Binding a ParE-like toxin through an aromatic and arginine-rich surface

The site on this bacterial ParE-like toxin domain-containing protein posed a mixed chemical problem. Aromatic rings, which favor burial, lay beside arginines, whose charged tips need water or polar partners.

Target sequence: MKSLTRPSFWRAYATLDPRTREAARRAYRLFAENPAHPSLRFKPLGGYDHVWSVRINEQYRAVDERRGDTIVWVWVGSHNDLDNLFG

Starting 94-residue minibinder: MLEEFKKLVKTEEFREVFEKLAEKVGEEKAAALIIDTLEIFKLFDIEANKEEFLIIFAAMAEALGFTPEEKKAANEVAEEAYEAMKKEGYLKEQ

All structures and binding outcomes here came from computational prediction, not measurement. A script chose substitutions in the binder, and each variant was compared with the best design so far, called the reference.

The first variant combined L43E, I56L and A59Y. Binder Leu43 had rested against target Arg25, Tyr28 and Arg29, and Ile56 and Ala59 against target Trp10. Predicted binding worsened. No reliable complex emerged, perhaps because nonpolar packing was disturbed at both patches.

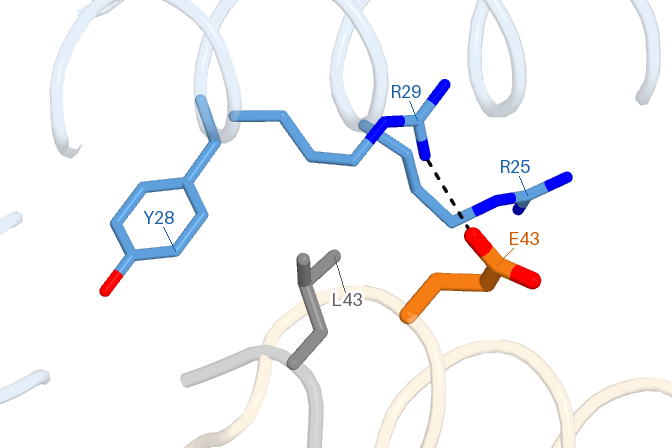
L43E is shown with target Arg25, Tyr28 and Arg29, with the old side chain gray, the new one orange and target residues blue. Dashes in these pictures mark polar contacts in a single prediction; the discussion ignores those that don't recur across predictions.

Next came I46L, I56S and A63P. Binder Ile46 had grazed target Trp10, Ile56 had pressed against it, and Ala63 had touched target Ala14 and Arg21, hydrogen-bonding to the latter through its backbone. The model estimated diminished binding and could not place the binder confidently. Proline may have distorted helix 4, and serine offered less nonpolar surface.

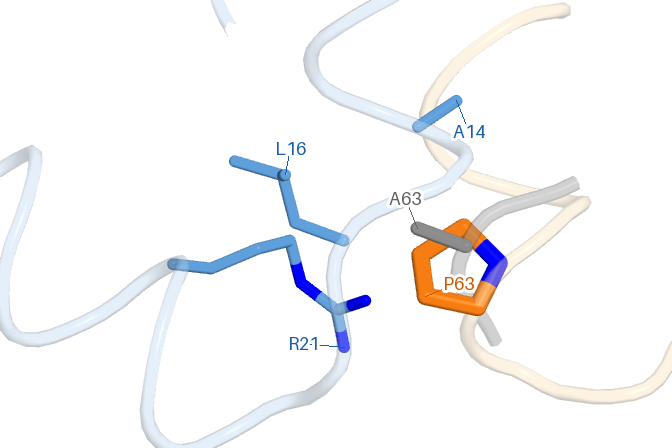
A63P is overlaid on the reference pose near target Ala14, Leu16 and Arg21.

L64H changed a helix 4 residue with no steady target contact. Binding was expected to be stronger, and this variant became the reference. His64 made no steady contact either, but binder Asp36 gained a salt bridge to target Arg25, while Leu43 lost its packing against target Arg29. Any benefit was presumably indirect.

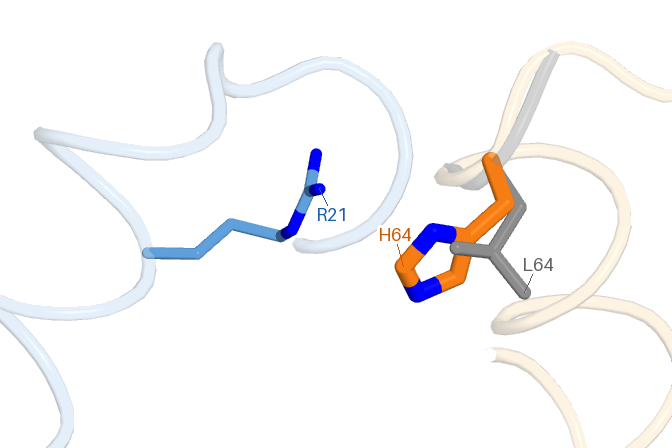
L64H is shown with target Arg21.

I40K and L43G replaced helix 3 residues that had covered target Trp10, and target Arg25 and Tyr28, respectively. In the prediction, this looked like a large step backward, with no dependable pose. Lysine probably put charge into a nonpolar contact, while glycine removed a packing side chain.

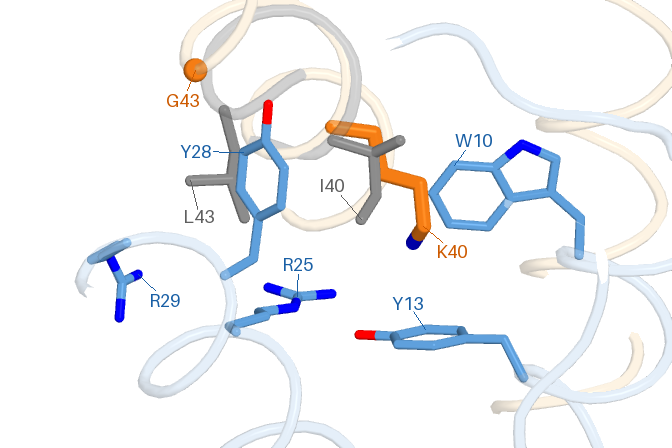
I40K and L43G are overlaid on the reference pose near target Trp10, Arg25 and Tyr28.

L43N, A63E and H64Q altered the leucine against target Arg25 and Tyr28, the alanine against target Ala14 and Arg21, and the noncontacting histidine. The computed verdict was much worse binding. The pose was uncertain; asparagine may have packed poorly, or glutamate may have crowded the alanine's space.

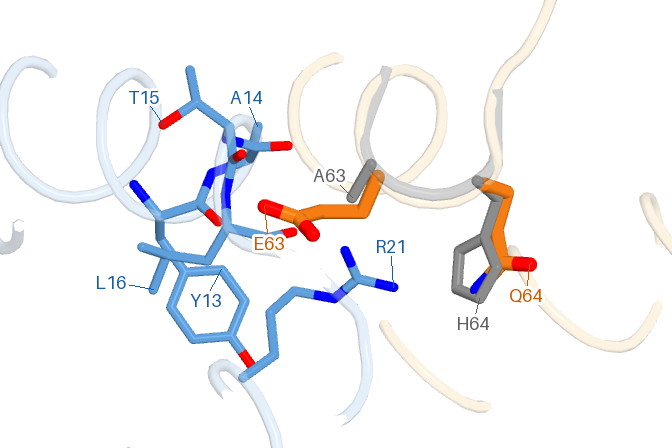
A63E and H64Q are overlaid on the reference pose near target Tyr13, Ala14 and Arg21.

D36E, I40M and M60P changed the aspartate paired with target Arg25, the isoleucine on target Trp10, and the methionine on target Trp10 and Tyr13. Together they greatly weakened predicted binding, leaving no trustworthy complex. Proline, which breaks helical hydrogen bonding, was a plausible cause, though it was not tested alone.

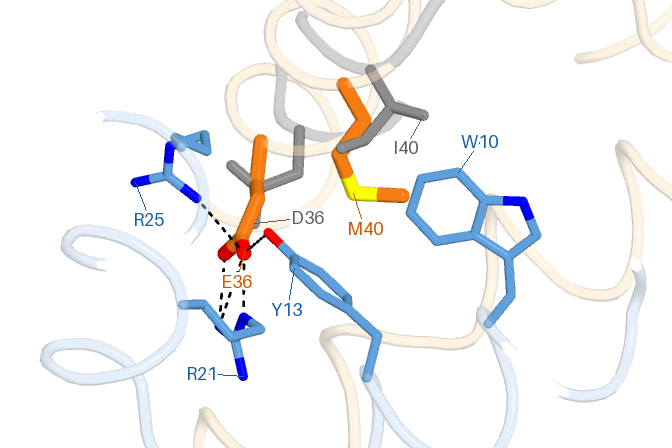
D36E and I40M are shown with target Trp10, Tyr13, Arg21 and Arg25.

I40E, I56E and E62K replaced two isoleucines against target Trp10 and a glutamate against target Ala14. Modelled binding worsened sharply, and no clear pose remained. Burying two carboxylates beside an indole ring would probably have been costly.

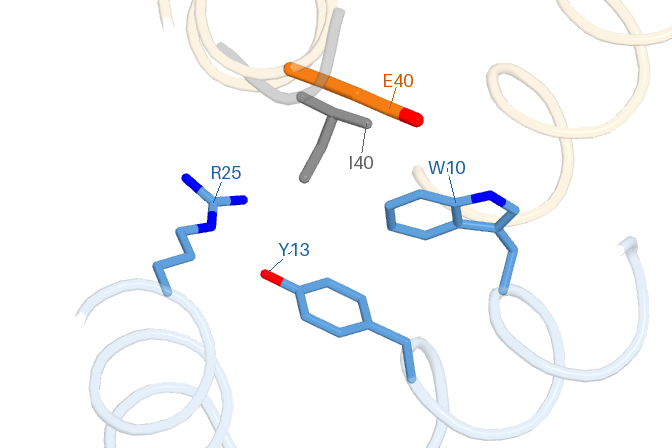
I40E is overlaid on the reference pose near target Trp10, Tyr13 and Arg25.

Another variant joined D36E, E52Y and E80K. Binder Asp36 had paired with target Arg25, Glu52 had hydrogen-bonded to target Thr5, and Glu80 had no steady contact. The model estimated that binding rose, and all three were carried forward. Glu36, one methylene longer, bridged target Arg21 and Arg25 and hydrogen-bonded to target Tyr13. Tyr52 lay against target Pro7 and hydrogen-bonded to target Trp10 and Thr5, including the threonine's backbone. Either network could have supplied the gain, despite some lost packing elsewhere.

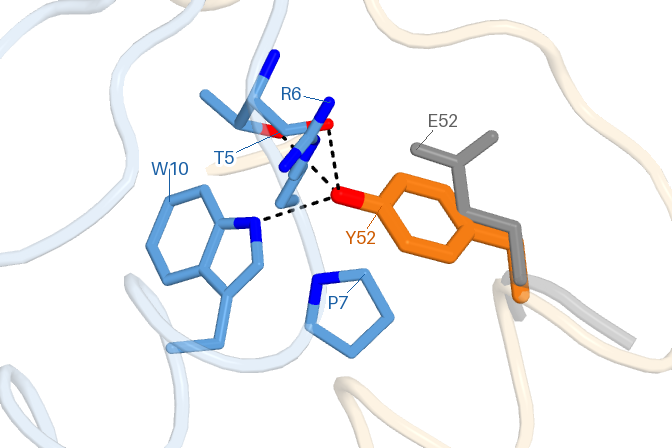
E52Y is shown with target Thr5, Arg6, Pro7 and Trp10.

E36D and E62H changed that bridging glutamate and the one against target Ala14. Binding was expected to be far weaker than the reference's. His62 still touched the alanine, but Asp36 reached only target Arg25, losing Arg21 and Tyr13. The shorter reach likely mattered, and a new salt bridge from binder Glu39 to target Arg29 did not compensate.

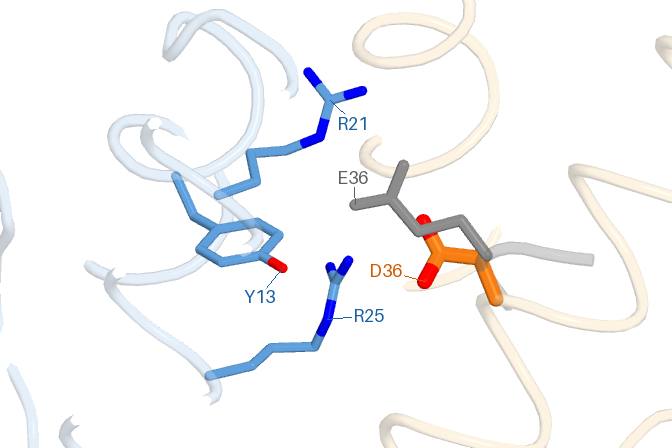
E36D is shown with target Tyr13, Arg21 and Arg25.

E36Y, I46W and M60T replaced the same bridging glutamate, a loop isoleucine on target Trp10, and the methionine on target Tyr13. The computed result looked like a major setback. Without a credible pose, lost charge pairing and crowding by larger rings remained only possible explanations.

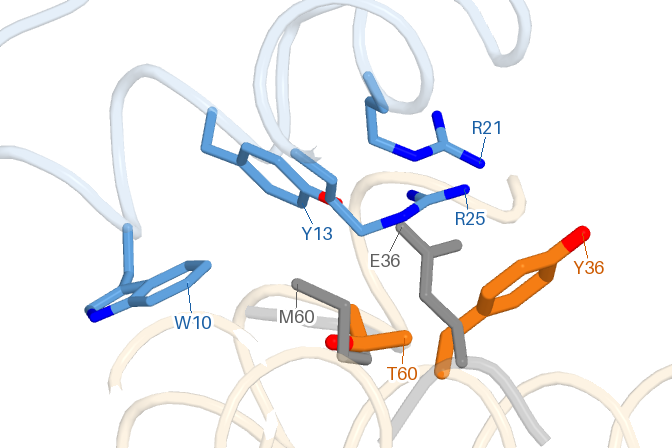
E36Y and M60T are overlaid on the reference pose near target Trp10, Tyr13, Arg21 and Arg25.

L43S and Y52H changed a leucine that now only brushed target Tyr28 and Arg29, and the tyrosine engaging target Thr5, Pro7 and Trp10. The predicted verdict was steady binding, and the reference stayed. His52 had no lasting contact, whereas Ser43 settled against target Arg25 and Arg29. A better fit at binder position 43 may have offset the loss at 52.

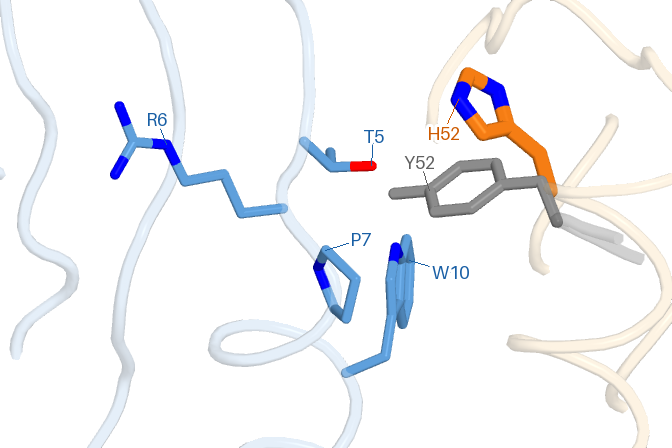
Y52H is shown with target Thr5, Arg6, Pro7 and Trp10.

E36D, F44R and Y52E altered the glutamate bridging the target arginines, the loop phenylalanine against target Trp10, Arg25 and Tyr28, and the tyrosine beside target Thr5. They severely weakened modelled binding, with no reliable placement. Removing two aromatic rings and adding positive charge near target arginines probably both hurt.

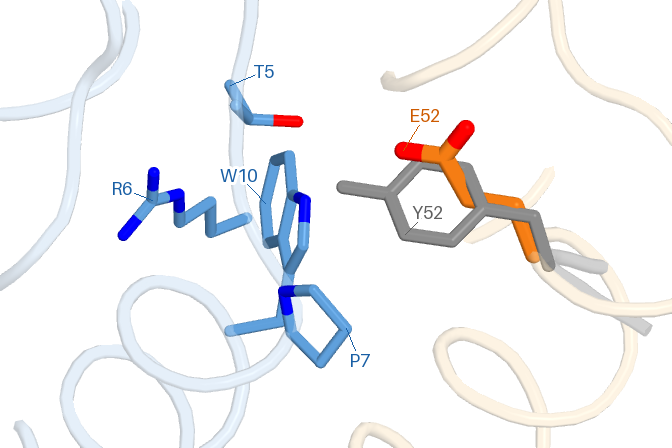
Y52E is overlaid on the reference pose near target Thr5, Pro7 and Trp10.

T37I and L43V changed two helix 3 residues, a threonine without steady contact and the leucine skimming target Tyr28 and Arg29. Predicted binding improved greatly, and both were kept. Val43 nestled against target Arg25, Tyr28 and Arg29, while Ile37 made no steady contact. New hydrogen bonds joined the binder's Asp45 backbone to target Tyr28, and Tyr52 to the target's Arg6 backbone, although helix 4 lost some packing. Compact valine may have allowed closer seating, but Ile37 could have helped from within the binder.

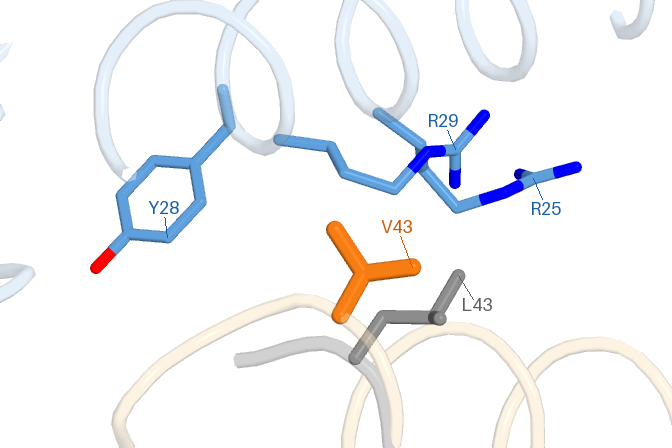
L43V is shown with target Arg25, Tyr28 and Arg29.

V43L and Y52E replaced that valine and the tyrosine contacting target Thr5, Arg6, Pro7 and Trp10. The model estimated a large loss of binding. Leu43 scarcely reached target Arg29, Glu52 only grazed target Thr5, and binder Phe44 lost target Thr5 and Phe9. Both patches apparently loosened, along with the loop between them.

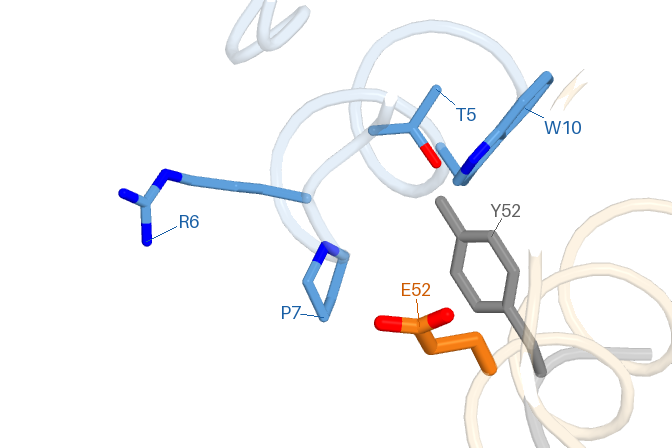
Y52E is shown with target Thr5, Arg6, Pro7 and Trp10.

E36D, F44I and I56W changed the arginine-bridging glutamate, the phenylalanine spanning target Thr5, Phe9, Trp10, Arg25 and Tyr28, and an isoleucine on target Trp10. Expected binding fell far below the reference's, and no convincing complex formed. Beyond aspartate's shorter reach, isoleucine may have underfilled the phenylalanine's space while tryptophan overfilled its own.

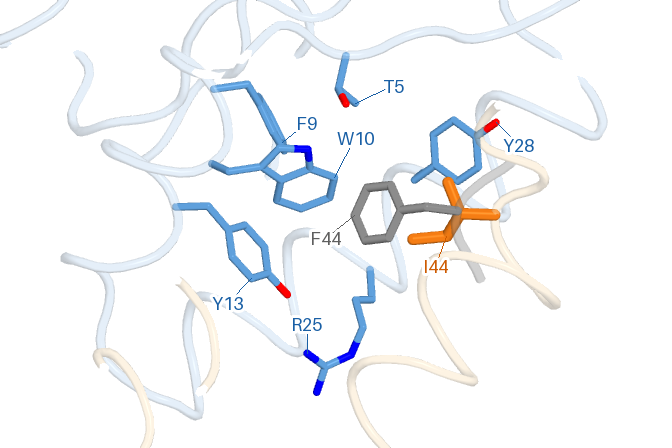
F44I is shown with target Thr5, Phe9, Trp10, Arg25 and Tyr28.

D45I replaced a loop aspartate whose backbone hydrogen-bonded to target Tyr28. In the model, it looked like a step backward. The bond survived, so the contacts did not explain the loss.

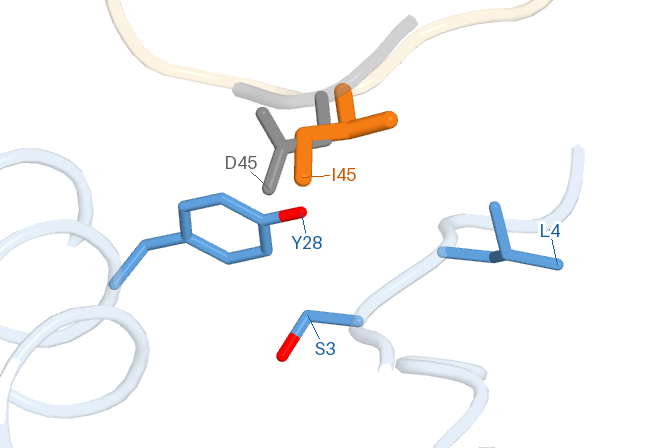
D45I is shown with target Ser3, Leu4 and Tyr28.

L2K, E39Q and L54K changed two leucines without steady target contacts and a glutamate resting against target Arg25. They strengthened predicted binding and were retained. Gln39 kept the packing and added a hydrogen bond to that arginine, while neither lysine steadily touched the target. The bond was a plausible contributor, but its effect was not isolated.

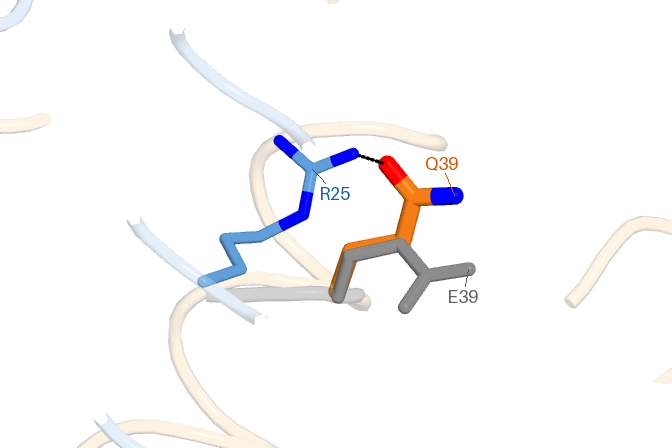
E39Q is shown with target Arg25.

This last variant was the best overall, with predicted binding far better than the starting design's. It carried L2K, D36E, T37I, E39Q, L43V, E52Y, L54K, L64H and E80K.

Final sequence: MKEEFKKLVKTEEFREVFEKLAEKVGEEKAAALIIEILQIFKVFDIEANKEYFKIIFAAMAEAHGFTPEEKKAANEVAEKAYEAMKKEGYLKEQ

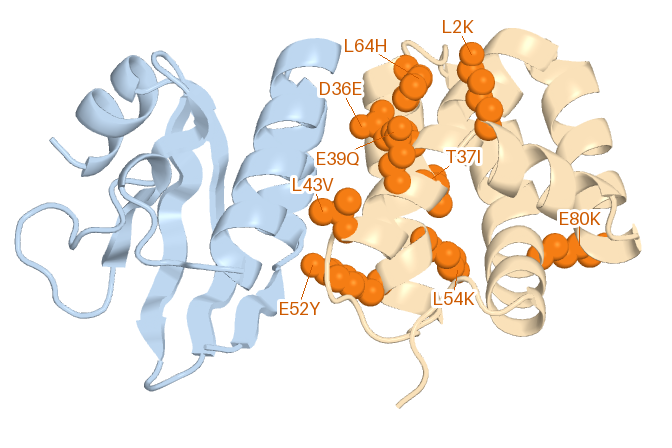
The final complex is shown with the target pale blue, the binder pale orange and side chains differing from the start as orange spheres.

Taken together, the predictions favored a binder that surrounded target Trp10 with nonpolar Ile40, Phe44, Ile46 and Ile56. Nearby, binder Ile55 covered target Pro7, and Met60 and Ala63 covered the patch formed by target Tyr13 and Ala14. At binder position 52 they favored tyrosine, which combined ring packing with hydrogen bonds. The target's arginines were best met by a long acidic side chain at binder position 36, a hydrogen-bonding glutamine at 39 and a compact valine at 43.

The predictions disfavored variants that put charge at binder positions 40, 44 or 56, added bulky rings at 46, 56 or 59, placed proline in helix 4, shortened Glu36 or replaced Asp45 with isoleucine. Because most substitutions came in groups, most of these position-by-position preferences remained inferences.